Client: How does a small binder hold on to a helical surface where greasy side chains lie among arginines and glutamates? My target is a Tol-pal system protein from Pseudomonadota, possibly just one domain, and the minibinder has 65 residues.

Target sequence: MRSRLVIAIALFLFISNSYAQDPNDDLEDRIRSLEAAVATLDTRLATRTTTGAGSLDTSVAGLSVQHRIDDLERQVENLARRMTTLQRQVDQAGRDASSAIREAEAARRDARDALMRAR

Starting binder: MSEKEEEKLLKLGAQFFKKDIEILQLKLELYAVPPDSPEAKRIRKKIKKVASKQEKIFFKIIEVL

Predicted complex (target, then binder):
Amino acid sequence: MRSRLVIAIALFLFISNSYAQDPNDDLEDRIRSLEAAVATLDTRLATRTTTGAGSLDTSVAGLSVQHRIDDLERQVENLARRMTTLQRQVDQAGRDASSAIREAEAARRDARDALMRAR
Amino acid sequence: MSEKEEEKLLKLGAQFFKKDIEILQLKLELYAVPPDSPEAKRIRKKIKKVASKQEKIFFKIIEVL
Repeated sequence: MRSRLVIAIALFLFISNSYAQDPNDDLEDRIRSLEAAVATLDTRLATRTTTGAGSLDTSVAGLSVQHRIDDLERQVENLARRMTTLQRQVDQAGRDASSAIREAEAARRDARDALMRAR
Repeated sequence: MSEKEEEKLLKLGAQFFKKDIEILQLKLELYAVPPDSPEAKRIRKKIKKVASKQEKIFFKIIEVL
């Protein structure tokens, strides 16, 4: 059950990332995809903690692994925040580029029309 | 085994998101240059390379799942 959900989320992230190369990427879809990926990783970590960590045999080695997992989780959360900020910047830059292209095309058309009238 | 698998998934996930950030940074550069310029072509090639690396990371994630 959980394995199928994680696979579906991973496939969704792959499809969403492929479309993220499109200038019209939706910031909300990117945020949802990142939140789903973080949630998937968090679910895997929580399941392991609940299933295997109930004994005193959660040893120093187990605590060391948990510490590394906690650090990776914080790293992933930080990356998700950076991505949200960058996605907003990319969306704005894409809108600005599209407007500049439309303005340039209109200016070329006006210049052509003016040349035709002068002749 | 499963502890190693969870740590591996977290590392791959972090690498996956780092490639997303690289692609977004390259898109910012792409939008700052004329779309038909040689610079735009070079940047699009870089994006394709990073996306290819990210695809490999994605399949590694699937293998662990």

Consultant: It has to cover nonpolar surface without burying unpaired charges. Every structure and outcome here is computed, and none comes from a binding measurement.

Client: Round one mutates the binder's first helix with Glu3Asp/Phe17Asp. What happens?

Consultant: The starting design has no reliable placement on the target, so its residues have no known partners. Predicted binding is weaker with these mutations, and placement stays uncertain.

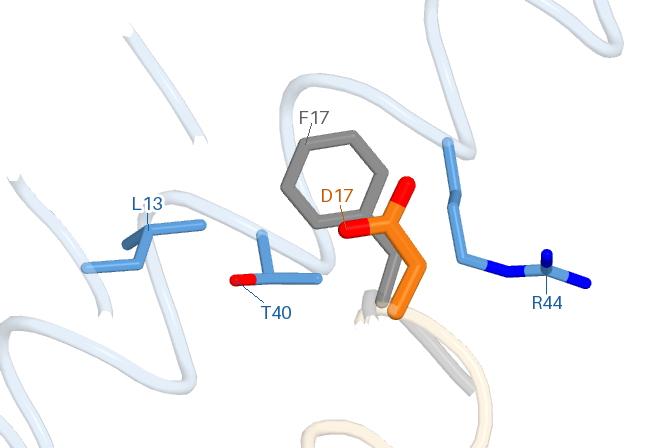
Phe17Asp is overlaid near target Leu13, Thr40 and Arg44, with the old side chain gray, the new one orange and target residues blue. Throughout, dashed lines are the polar contacts of just the one model drawn; the text counts only contacts that most of the models share.

Client: What about Glu3Leu/Leu28Ile/Tyr31Met/Glu55Ser, spanning both helices?

Consultant: This also gives weaker predicted binding than the start, with no dependable contacts to explain why.

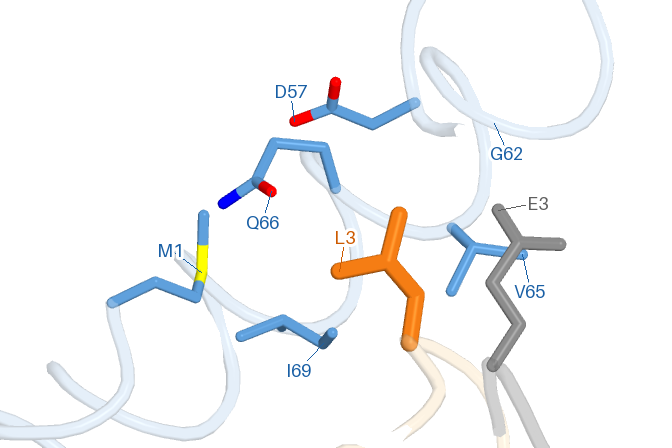
Glu3Leu is overlaid near target Val65, Gln66 and Ile69.

Client: And Glu6Tyr/Glu7Lys/Ile23Val, in the first helix?

Consultant: Predicted binding weakens. The helix becomes more positive, but without a settled pose I cannot blame charge.

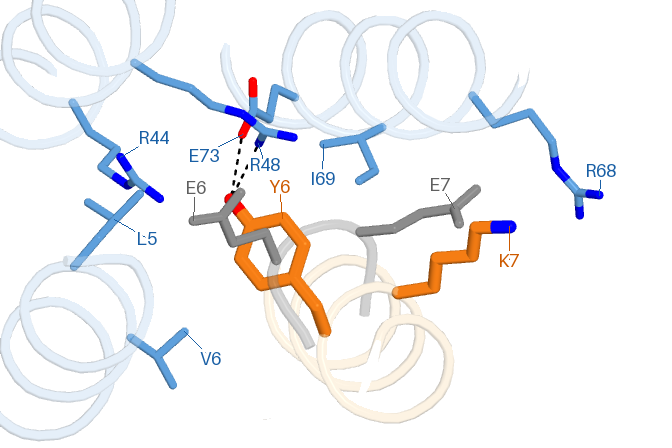
Glu6Tyr/Glu7Lys appears with target Arg48, Arg68 and Glu73.

Client: How does Glu7Ala/Ile21Met fare on that same helix?

Consultant: It is predicted to bind more weakly, and its position on the target is unresolved.

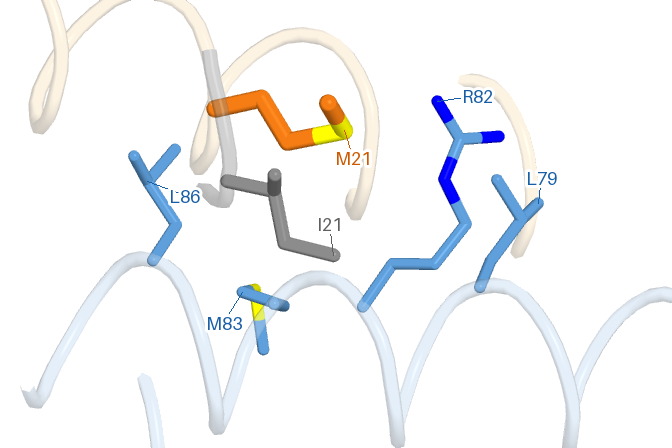
Ile21Met is shown with target Leu79, Met83 and Leu86.

Client: Phe58Leu/Leu65Ser alters the second helix and the tail. Any effect?

Consultant: Predicted binding is essentially unchanged, still without a clear pose. The start remains the baseline, the design on which new mutations are made.

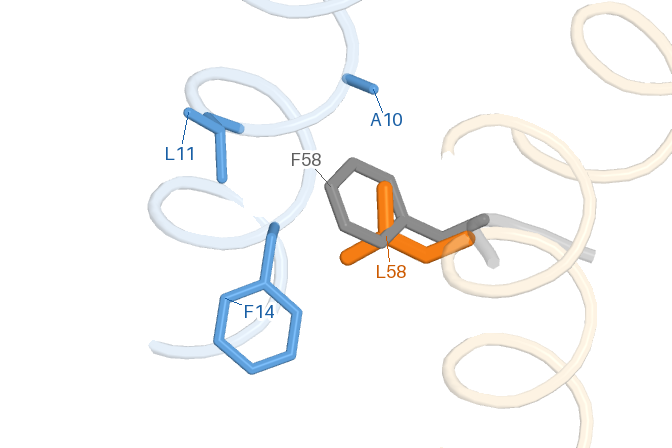
Phe58Leu appears with target Ala10, Leu11 and Phe14.

Client: What of Gln25Ile/Ile47Glu, one mutation in each helix?

Consultant: Binding comes out weaker in the prediction, for no identifiable structural reason.

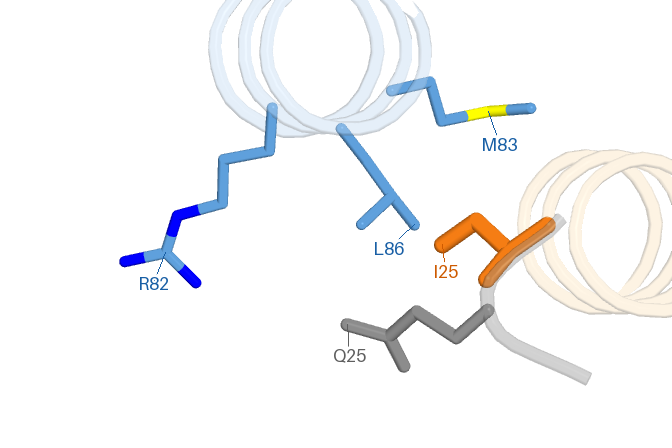
Gln25Ile is drawn with target Arg82, Met83 and Leu86.

Client: And Ala14Met/Ile23Ser/Phe58Val?

Consultant: Enlarging one side chain while shrinking two leaves predicted binding weaker and the pose undetermined.

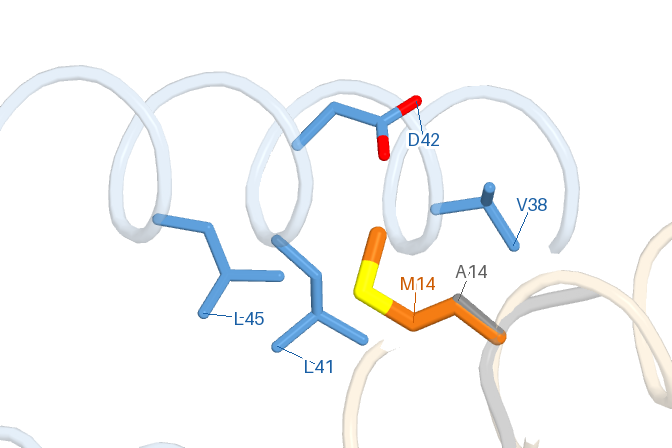
Ala14Met is overlaid near target Val38, Leu41 and Leu45.

Client: Ile21Leu/Leu65Gly swaps isomers in the first helix and removes the terminal side chain. What follows?

Consultant: Weaker predicted binding, again with no trustworthy contacts.

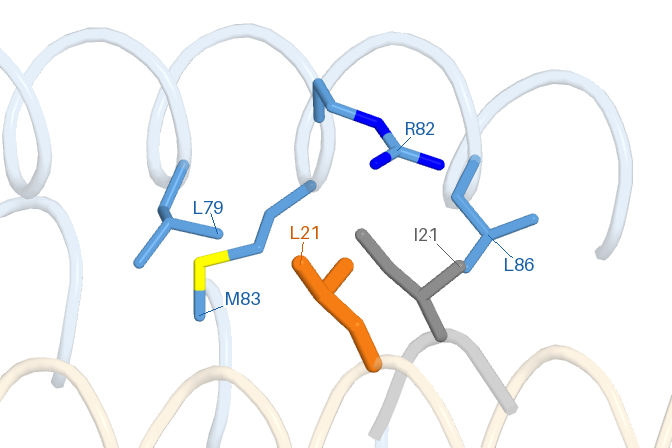
Ile21Leu appears with target Leu79, Arg82 and Leu86.

Client: How about Glu3Asp/Lys27Asn, shortening two side chains on the first helix?

Consultant: Predicted binding is weaker and the placement uncertain, so the baseline is still the starting design.

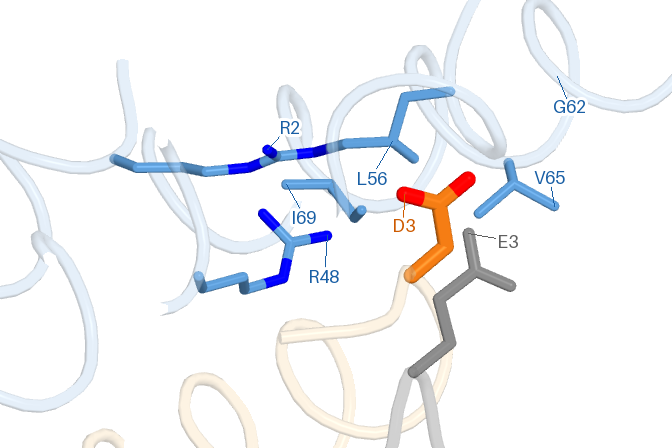
Glu3Asp is shown with target Arg48, Val65 and Ile69.

Client: Round ten brings Glu3Met/Asp20Gln/Ile61Ala/Ile62Glu, two mutations per helix. What happens?

Consultant: Predicted binding is far stronger, and this becomes the baseline, now with a defined pose. Binder Met3 lies against target Leu56, Val65, Gln66 and Ile69. Binder Gln20 meets target Met83, binder Glu62 meets target Leu34, and binder Ala61 has no consistent partner. Removing acids that would face nonpolar surface plausibly helps, though no mutation is isolated. Leucine at binder position 3 was part of a weaker combination earlier, so a greasy residue there is no guarantee.

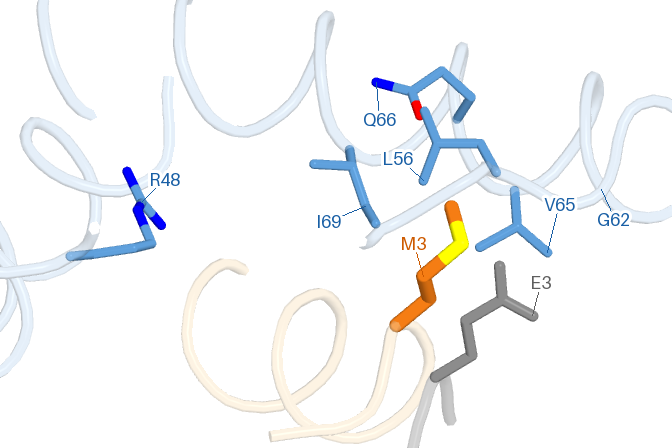
Glu3Met appears with target Leu56, Val65, Gln66 and Ile69.

Client: What does Lys18Ser/Phe58Tyr do to that baseline?

Consultant: Binder Lys18 rests on target Leu79, and binder Phe58 on target Phe12 and Leu34. Predicted binding stays about level, and the mutations are not kept. The pose shifts, with the serine only grazing target Leu79 and the tyrosine meeting target Ala20. The new packing may offset what is lost.

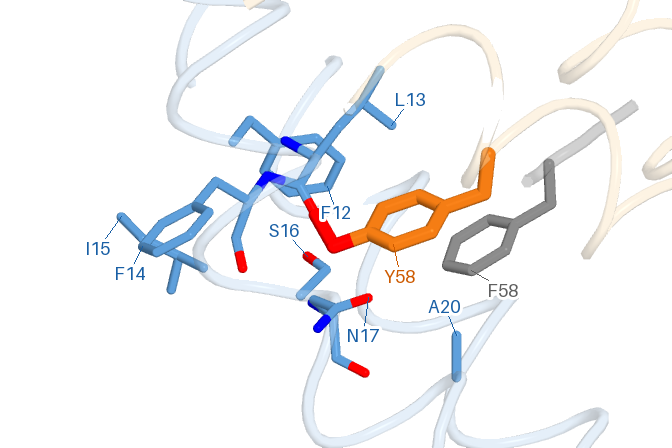
Phe58Tyr is drawn with target Phe12, Ser16 and Ala20.

Client: And Glu7Lys/Phe17Val/Lys27Met/Tyr31Lys?

Consultant: Binder Glu7 forms a salt bridge with target Arg68, while binder Phe17 nestles among target Leu11, Val76, Leu79, Ala80 and Met83. Binder Lys27 and Tyr31 both touch target Val90, the tyrosine extending to Ala93, Gly94 and Ala97. The variant's predicted binding is far weaker, and no reliable pose survives. Reversing the charge beside an arginine and removing aromatic packing could both contribute.

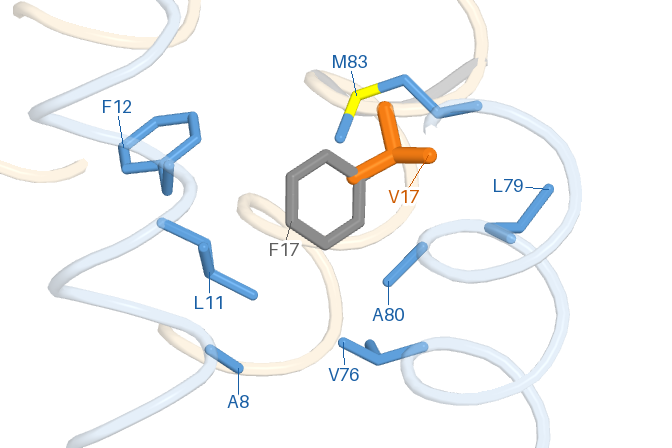
Phe17Val is overlaid near target Leu11, Val76, Leu79 and Met83.

Client: What about Leu10Met/Gln20Met/Pro35Lys/Glu62Phe?

Consultant: Binder Leu10 contacts target Ile69, Leu72 and Glu73. The binder's Gln20, loop residue Pro35 and Glu62 touch target Met83, Ile101 and Leu34, respectively. Predicted binding becomes much weaker. The placement is now uncertain, so contacts cannot identify the culprit.

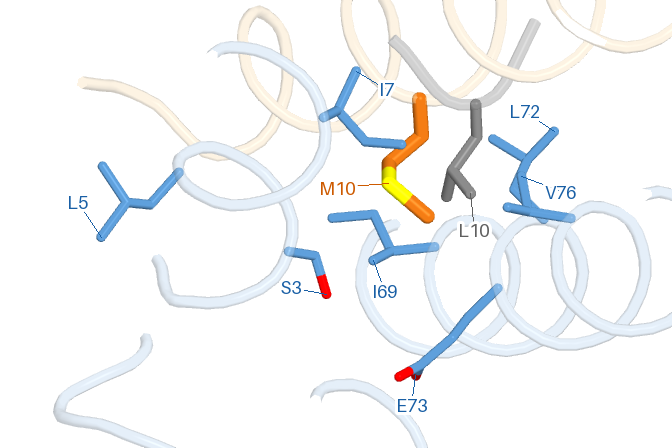
Leu10Met appears with target Ile69, Leu72 and Glu73.

Client: How does Met3Ala/Glu7Leu/Gln20Val/Glu62Asn compare?

Consultant: It replaces the binder's partners for the target's Val65 patch, Arg68, Met83 and Leu34, in that order. Binding is predicted to be far weaker. In a shifted pose, the alanine only brushes target Val65 and Ile69, and the leucine touches target Arg68, Ile69 and Leu72 but cannot form a salt bridge. The valine retains target Met83, and the asparagine has a backbone hydrogen bond with target Arg44. These contacts probably fail to repay the lost charge pair and methionine packing.

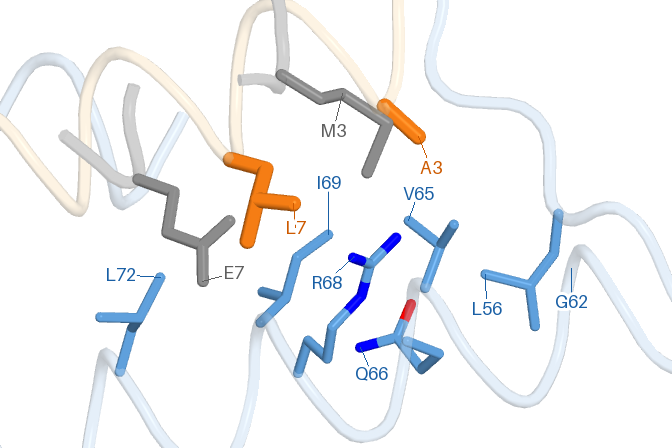
Met3Ala/Glu7Leu is shown with target Val65, Arg68, Ile69 and Leu72.

Client: And Leu10Phe/Leu24Asn/Phe59Met/Ala61Ser?

Consultant: Binder Leu10 sits by target Ile69, Leu72 and Glu73, and binder Leu24 by target Leu86, Gln87 and Val90. Binder Phe59 leans on target Arg30, while binder Ala61 lacks a steady contact. Predicted binding is weaker. The new phenylalanine adds target Leu5 and Ile9, and the serine skims target Leu13, but the methionine finds no lasting partner. The asparagine hydrogen bonds to target Gln87 and keeps Val90 while losing Leu86. Lost packing at binder positions 24 and 59 may outweigh the gains.

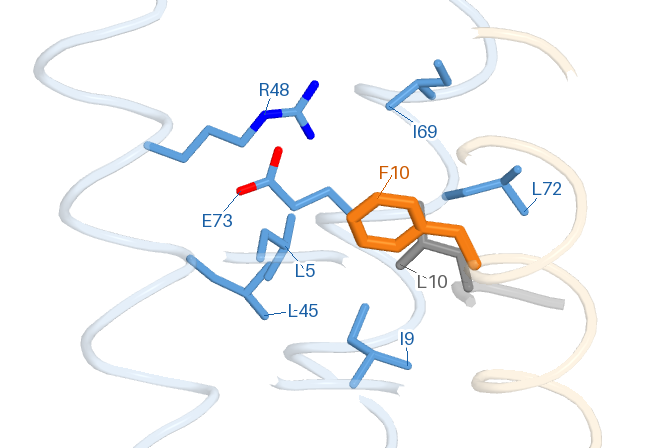
Leu10Phe appears with target Leu5, Ile9, Ile69 and Leu72.

Client: What comes of Gly13Ile/Ile21Leu/Ala61Ile?

Consultant: Binder Gly13 scarcely reaches target Val76, binder Ile21 lies on target Arg82, Met83 and Leu86, and binder Ala61 is unengaged. Predicted binding is stronger, making this the baseline. Binder Ile13 spans target Ala8, Ile9, Phe12 and Val76, and the restored Ile61 also meets target Phe12. The leucine keeps its predecessor's partners. Elsewhere, binder Phe17, Ile23 and Leu28 gain target Ile15, Gln21 and Gln89, respectively. Filling the space over glycine is a plausible cause and may also steady the helix, but the mutations share the credit.

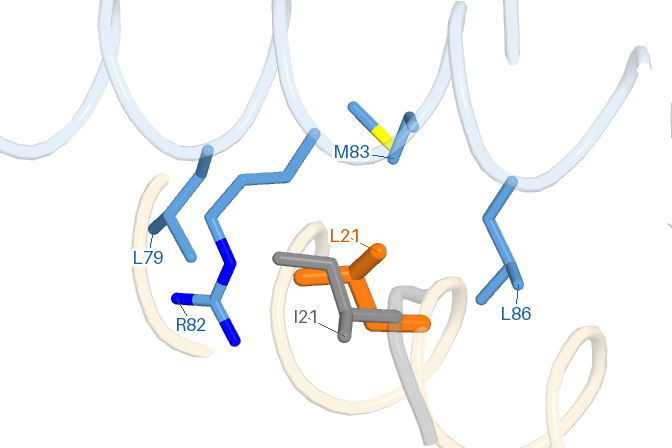
Ile21Leu is drawn with target Arg82, Met83 and Leu86.

Client: What about Leu24Trp/Gln25Glu?

Consultant: Both old residues touch target Leu86, and the leucine also reaches Gln87 and Val90. The pair gives stronger predicted binding and joins the baseline. The tryptophan keeps those partners and adds target Tyr19 and Met83, while the glutamate stays on Leu86. Binder Phe16 takes over target Ile15 from binder Phe17, and binder Lys4 gains target Val65 but nears the like charge of Arg68. The broad indole ring probably helps by bridging target helices, although it is never tested alone.

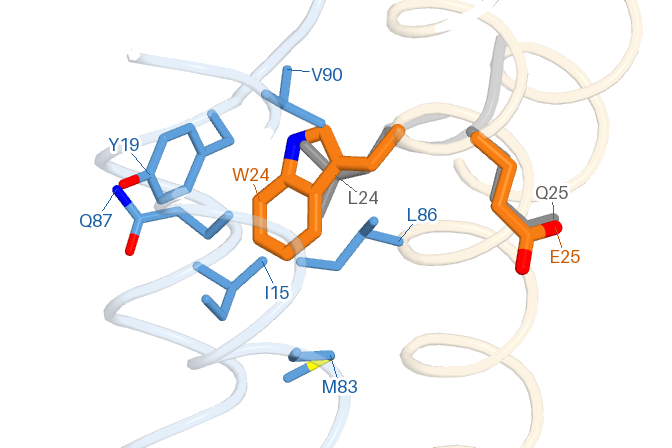
Leu24Trp/Gln25Glu appears with target Tyr19, Met83, Leu86 and Val90.

Client: And Phe58Trp/Ile61Leu, on the second helix?

Consultant: Binder Phe58 now fits among target Phe12, Ser16, Leu27, Arg30, Ile31 and Leu34, with binder Ile61 also on Phe12. Here predicted binding turns weaker. The tryptophan retains only target Arg30 and Leu34, the leucine just grazes Leu34, and binder Ile13 loses target Phe12 too. The larger ring or the altered branching may disrupt a snug cluster.

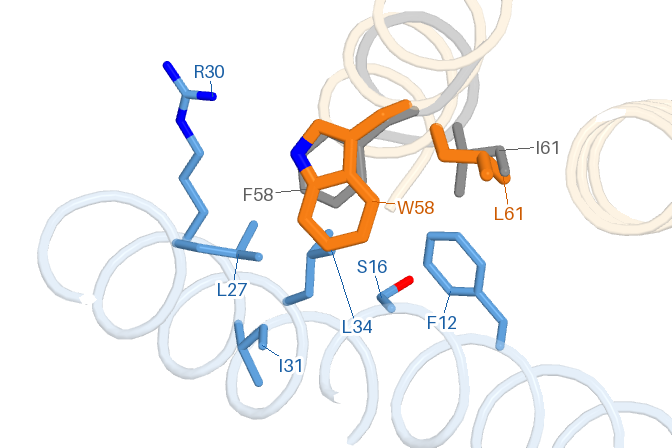
Phe58Trp/Ile61Leu is shown with target Phe12, Arg30 and Leu34.

Client: How does Glu7Leu/Ile13Val/Gln20Arg/Ile61Leu fare?

Consultant: Binder Glu7 pairs with target Arg68, both isoleucines help enclose target Phe12, and binder Gln20 touches target Ile15 and Met83. Far weaker predicted binding results, without a dependable pose. Breaking the salt bridge, loosening the packing and placing a charge beside nonpolar residues are all possible causes.

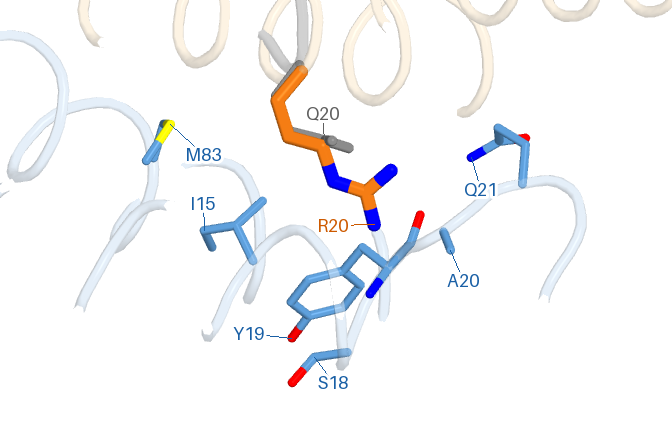
Gln20Arg is overlaid near target Ile15, Tyr19 and Met83.

Client: Which design is best overall?

Consultant: The baseline from round seventeen, with a confidently modelled interface and far stronger predicted binding than the start. It carries Glu3Met/Gly13Ile/Asp20Gln/Ile21Leu/Leu24Trp/Gln25Glu/Ile62Glu, with binder position 61 back at isoleucine.

Final binder: MSMKEEEKLLKLIAQFFKKQLEIWELKLELYAVPPDSPEAKRIRKKIKKVASKQEKIFFKIEEVL

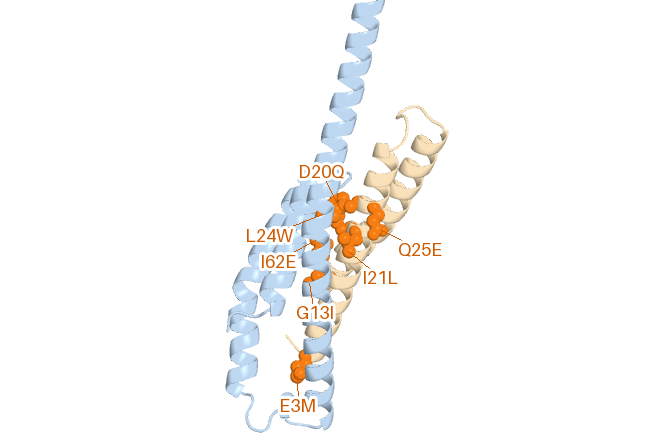
The whole final complex shows the target in pale blue and the binder in pale orange, with side chains that differ from the start as orange spheres.

Client: So what does this target want from a binder?

Consultant: The predictions favor a long, mostly nonpolar face on the binder's first helix. Binder Met3 and Leu10 cover the target stretch from Val65 to Glu73, while binder Ile13 and Phe17 fill the region around target Phe12 and Val76. Binder Leu21 and a broad Trp24 cover target Met83 and Leu86, and binder Tyr31 lies over the small target residues Ala93, Gly94 and Ala97. From the second helix, binder Phe58 and Ile61 close around target Phe12.

They also favor neutral glutamine at binder position 20, and glutamates at 7 and 62 to pair with target Arg68 and Arg30. They disfavor combinations that remove those acids, shrink the binder's side chains at 3, 13 or 17, put a small polar residue at 24 or a charge at 20, or pair tryptophan at 58 with leucine at 61. Because every round changes several residues, each single-position preference remains an inference from predicted binding.